# Side-chain changes in a nanobody designed against a NifU-like protein

The starting design was a 115-residue nanobody (VHH), modelled with all three CDR loops against a mostly helical face of a NifU-like protein from Verrucomicrobiota. All structures and all gains or losses in binding were computed, and none was checked by experiment.

Target sequence: MDTEIYQEIIFQHSRRPRNFGCLETATHSASGQNASCGDAIQVQLILEDNIIREITFYSSACAICTASASIMTSEVKGLAKAQALGVVLDFRKMVADGILSEKFPDHLKALRGIHQFPQRVKCATLPWETLAVALHSSPS

Starting nanobody: QLQLVESGGGLVQAGGSMRLSCAASRNIANIIMGWHRQAPGKQRELVAKIFRGHISYADSVKGRFTISRDNTKNTVYLQMNSLKVEDTAVYYCAAFDIRENRDYWGQGTQVTVSS

Numbering is sequential along each chain and follows no antibody scheme. In CDR1, Asn30 rested on target Leu89 and Ile32 on target Ala132. In CDR2, Phe51, Arg52 and His54 gathered around target Glu129, Thr130 and Val133. In CDR3, Phe96, Ile98 and Arg99 covered target Leu85 and Leu89. Binder Lys49 and Asp103 both hydrogen-bonded to target His136.

## p.Asp103Leu

The change p.Asp103Leu, in CDR3, was predicted to destabilize the complex strongly relative to the starting design. Aspartate had hydrogen-bonded to target His136, which the leucine side chain cannot do. The candidate could not be placed reliably on the target, so the missing bond was only an inferred cause.

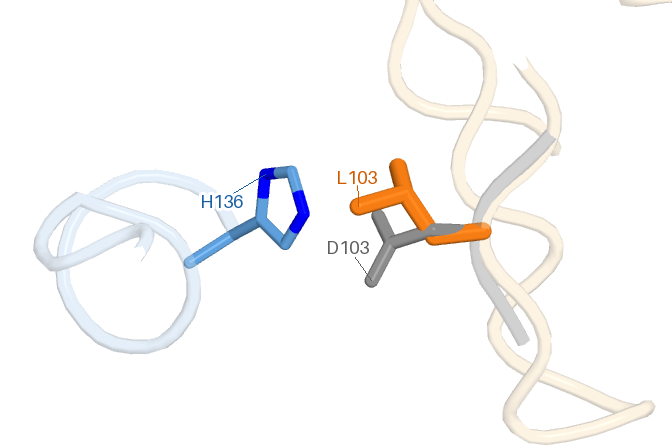
Binder p.Asp103Leu overlaid on the earlier pose near target His136, with the old side chain gray, the new one orange and the target blue. Each close-up shows one of several predicted models, with close polar atoms joined by dashes; the text goes by what most predictions agree on, which may be fewer bonds.

## p.Gly53Glu

In CDR2, p.Gly53Glu was predicted to stabilize the complex, and this candidate became the running best. Glycine had only grazed target Gln33 and Glu129, whereas glutamate lay against target Lys122 and formed a salt bridge with it. The new charge pair apparently outweighed the loss of packing between binder His54 and target Ser31.

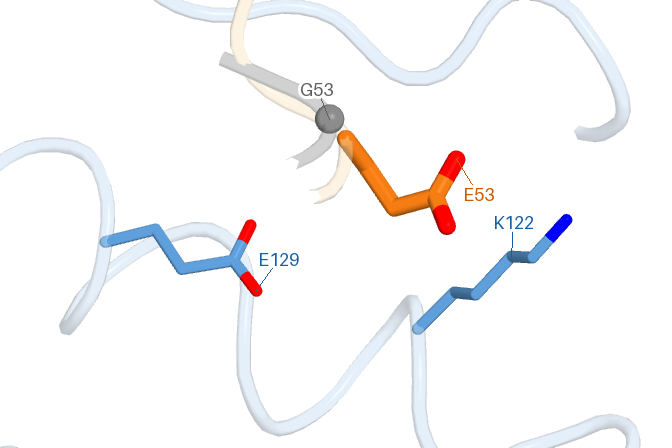
Binder p.Gly53Glu with target Lys122 and Glu129.

## p.Lys49Asn

Introduced on the Glu53 background, p.Lys49Asn in CDR2 was predicted to destabilize the complex severely. Lysine had hydrogen-bonded to target His136, and no dependable binding mode emerged without it. Asparagine is also polar, but it is neutral and may have been too short to reach the same partner.

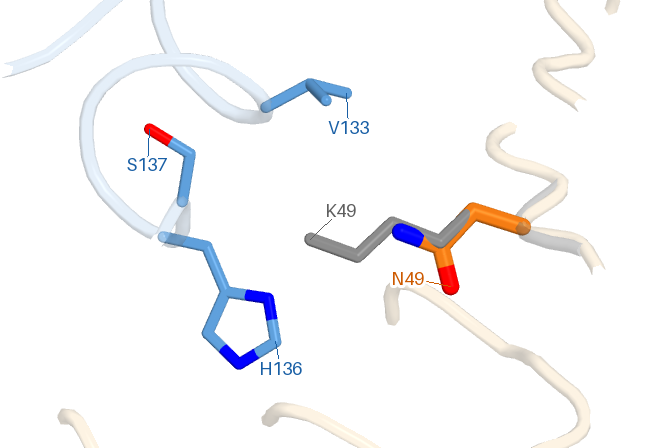
Binder p.Lys49Asn on the earlier pose, beside target Val133, His136 and Ser137.

## p.Ile32Leu

A large destabilization was predicted for p.Ile32Leu in CDR1. In the running best, isoleucine sat against target Ala132 and Val133, while the leucine candidate had no well-defined position. The side chains are equal in size and similarly hydrophobic, which suggested that the location of the branch mattered on this helical surface.

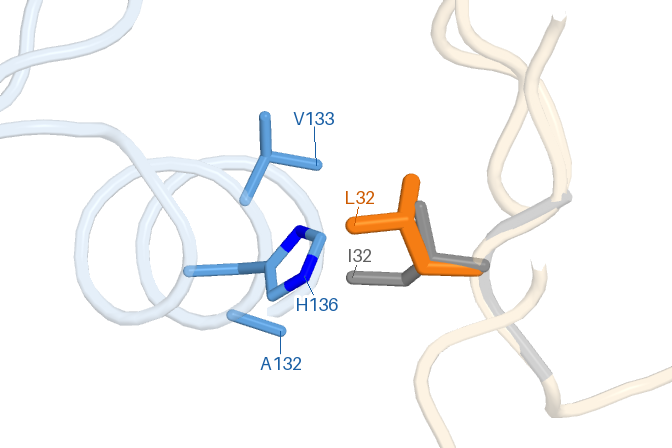
Binder p.Ile32Leu on the earlier pose, with target Ala132, Val133 and His136.

## p.Asp103Tyr

The candidate carrying p.Asp103Tyr was predicted to form a far less stable complex than the running best. Its geometry was too uncertain to show any replacement for the aspartate's bond to target His136. Tyrosine can hydrogen-bond, but its bulky, uncharged ring probably made it a poor substitute for a compact carboxylate.

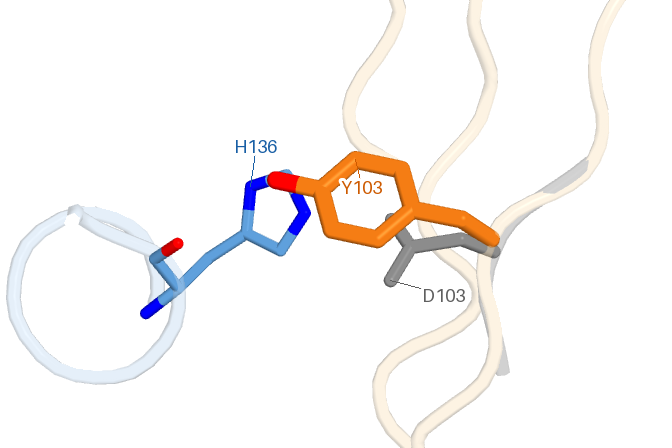
Binder p.Asp103Tyr superimposed on the earlier pose at target His136.

## p.Phe51Lys

The CDR2 change p.Phe51Lys was predicted to destabilize the complex greatly. The phenyl ring had covered target Glu129, Ala132 and Val133, and the lysine candidate found no convincing orientation. Any attraction to Glu129 presumably failed to repay the loss of the ring and the cost of putting a charge on a largely nonpolar patch.

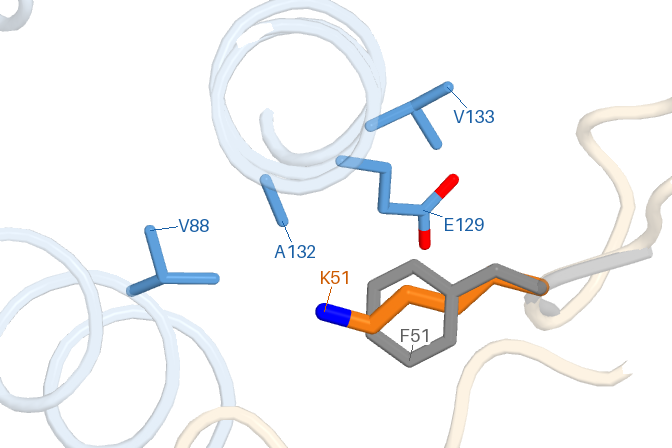
Binder p.Phe51Lys on the earlier pose, among target Val88, Glu129, Ala132 and Val133.

## p.Arg52Lys

With p.Arg52Lys in CDR2, predicted stability fell sharply. Arginine had packed against target Arg92 and Glu129, despite sharing the charge of the former, and the lysine candidate gave no trustworthy contacts. Because lysine kept the positive charge, the flat guanidinium group seemed to be what suited this site.

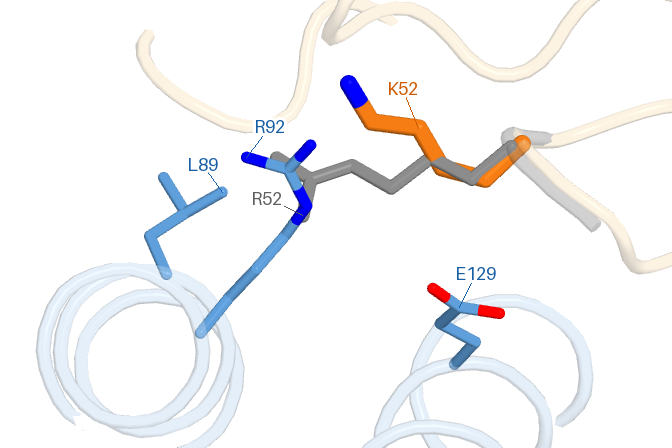
Binder p.Arg52Lys with target Leu89, Arg92 and Glu129.

## p.Asn30Arg

In CDR1, p.Asn30Arg was predicted to destabilize the complex markedly. Asparagine had rested on target Leu89, but the placement of the arginine candidate remained unresolved. Crowding or repulsion from nearby target Arg92 was plausible, although the contacts established neither.

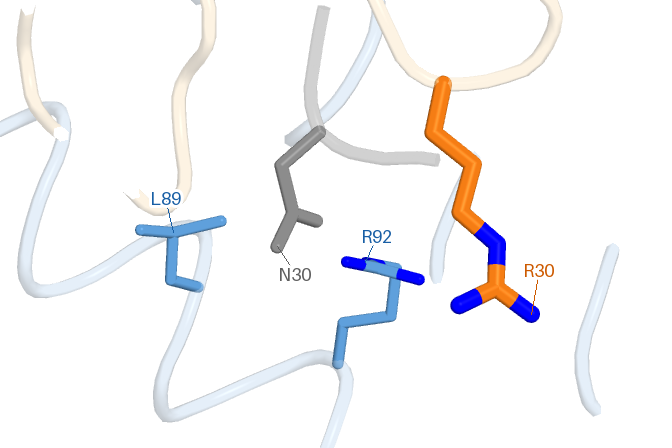
Binder p.Asn30Arg beside target Leu89 and Arg92.

## p.Ile32Val

Shortening the side chain through p.Ile32Val was predicted to destabilize the complex heavily. Where isoleucine had met target Ala132 and Val133, valine touched target Ile5. Binder Lys49 also lost its hydrogen bond to target His136, and binder Arg99 no longer lay near the like-charged target Lys93. These differences suggested that the nanobody had shifted on the target in the model.

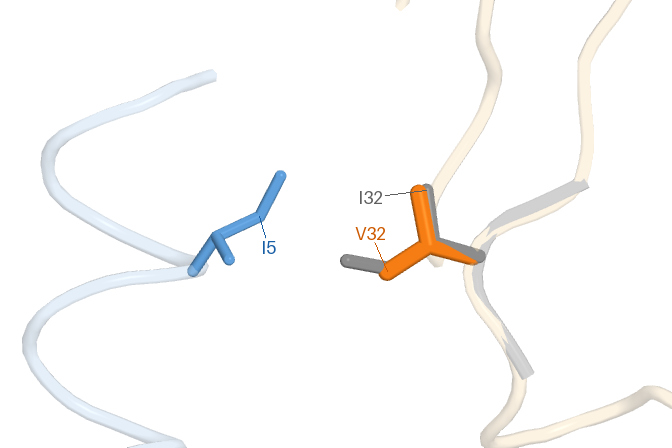
Binder p.Ile32Val near target Ile5, with the old binder laid onto the new pose.

## p.Phe51Leu

The prediction for p.Phe51Leu was a much less stable complex. The ring's contacts with target Glu129, Ala132 and Val133 gave way to an uncertain arrangement. Leucine preserved hydrophobicity, so the patch appeared to need the broad, flat surface of phenylalanine as well.

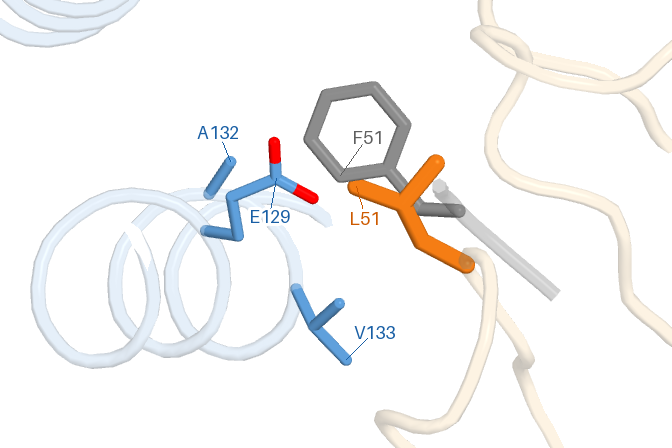
Binder p.Phe51Leu with target Glu129, Ala132 and Val133.

## p.Ala29Ile

The CDR1 change p.Ala29Ile was predicted to stabilize the complex strongly, and it joined Glu53 in the running best. Alanine had made no consistent contact, whereas isoleucine packed against target Arg92. The arginine side chain has a nonpolar stem, and the larger hydrophobic residue probably filled space beside it that a methyl group could not reach.

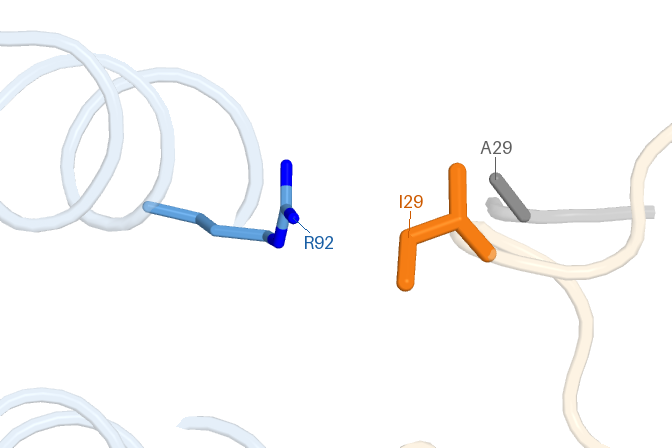
Binder p.Ala29Ile next to target Arg92.

## p.Phe96Ile

Against the running best with Ile29 and Glu53, p.Phe96Ile in CDR3 was predicted to destabilize the complex severely. Phenylalanine had touched both target Leu85 and His136, and no reliable fit was found for the candidate. The shorter, branched isoleucine may have been unable to span the helices carrying those residues.

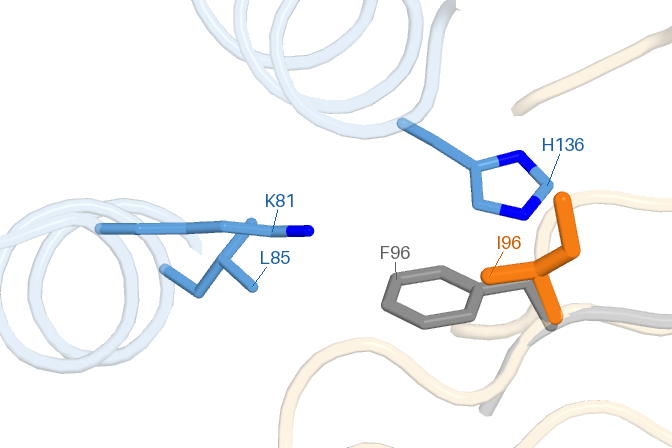
Binder p.Phe96Ile on the earlier pose, with target Lys81, Leu85 and His136.

## p.Arg52Lys with Ile29 present

Repeated on the newer background, p.Arg52Lys was again predicted to destabilize the complex greatly. Arginine had still lain against target Arg92 and Glu129, and lysine again left the binding mode undefined. The added packing of binder Ile29 on target Arg92 evidently did not compensate.

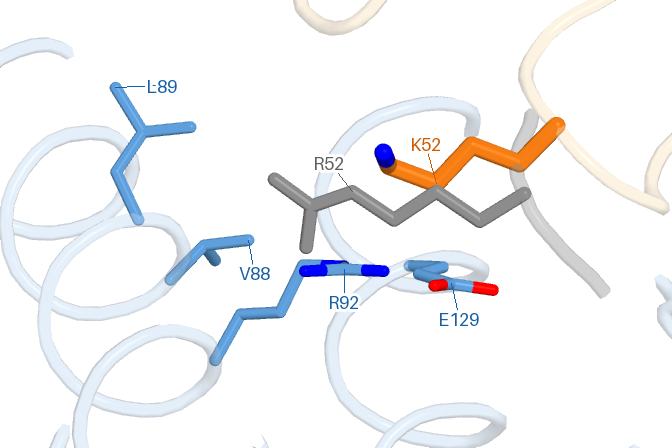
Binder p.Arg52Lys with target Val88, Leu89, Arg92 and Glu129.

## p.Arg99Val

In CDR3, p.Arg99Val left predicted stability essentially unchanged and was not carried forward. Valine leaned on target Leu89, as arginine had. This contact seemed to require only some nonpolar surface, with little dependence on charge or length.

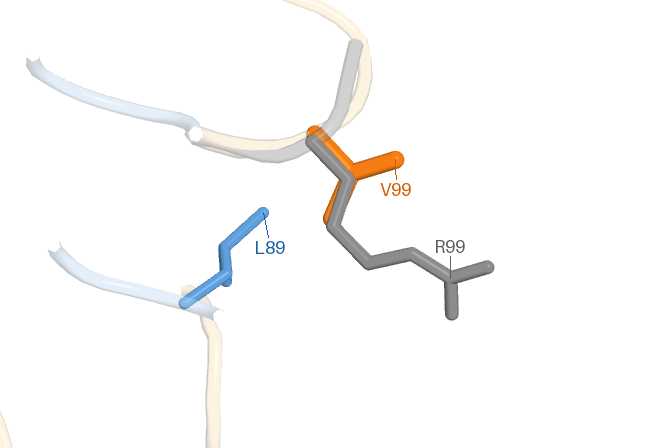
Binder p.Arg99Val at target Leu89.

## p.Phe51Met

A large loss of stability was predicted for p.Phe51Met. Phenylalanine lay on target Glu129 and Ala132 in the running best, while the methionine candidate could not be positioned with confidence. As with lysine and leucine, the likely explanation was the absence of a rigid aromatic face.

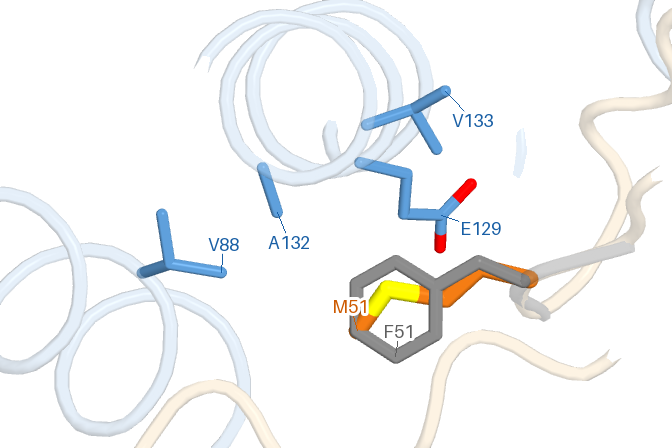
Binder p.Phe51Met on the earlier pose, near target Val88, Glu129, Ala132 and Val133.

## p.Phe96Tyr

The change p.Phe96Tyr was predicted to be about neutral for the complex, so the running best kept phenylalanine. Tyrosine retained the packing against target Leu85 and His136. Taken with the isoleucine result, this suggested that the ring mattered and that an added hydroxyl was merely tolerated.

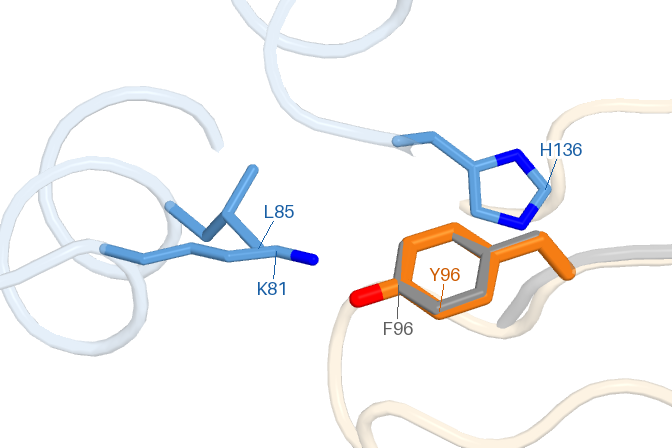
Binder p.Phe96Tyr with target Lys81, Leu85 and His136.

## Final design and target preferences

The best design overall was p.Ala29Ile/p.Gly53Glu, predicted to form a far more stable complex than the starting nanobody.

Final nanobody: QLQLVESGGGLVQAGGSMRLSCAASRNIINIIMGWHRQAPGKQRELVAKIFREHISYADSVKGRFTISRDNTKNTVYLQMNSLKVEDTAVYYCAAFDIRENRDYWGQGTQVTVSS

Its interface was modelled with confidence. Binder Glu53 packed against target Lys122 and hydrogen-bonded to target Ser36, although the earlier salt bridge was not evident in this model. Binder Glu53 and Ile55 also paired their backbones with those of target Ala35 and Gln33, respectively.

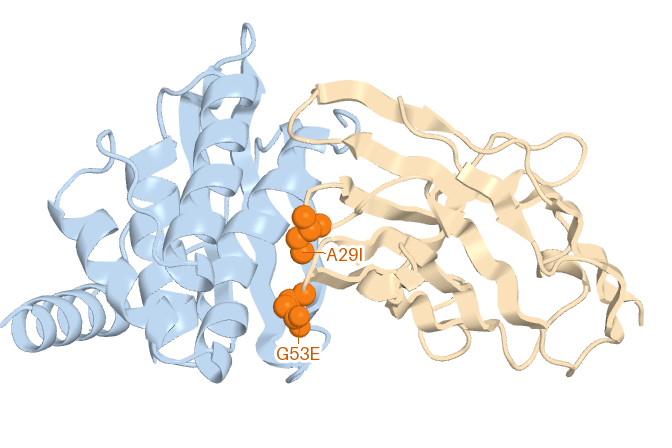
The whole final complex, with the target pale blue, the binder pale orange and the side chains from p.Ala29Ile/p.Gly53Glu as orange spheres.

The predictions favored a binder that fitted the target's helices closely: isoleucine at 29 against Arg92, isoleucine at 32 on Ala132 and Val133, phenylalanine at 51 over Glu129 and Ala132, and an aromatic ring at 96 across Leu85 and His136. Among the binder's polar residues, they favored Lys49 and Asp103 as partners for target His136, Arg52 against target Arg92 and Glu129, and Glu53 near target Lys122. Binder position 99 accepted either arginine or valine on target Leu89.

On the binder, the predictions argued against removing the rings at 51 and 96, disturbing the hydrogen bonds from 49 and 103, and replacing Asn30 with arginine. Even conservative swaps at 32 and 52 were strongly disfavored, suggesting that side-chain shape mattered on this surface alongside charge and hydrophobicity.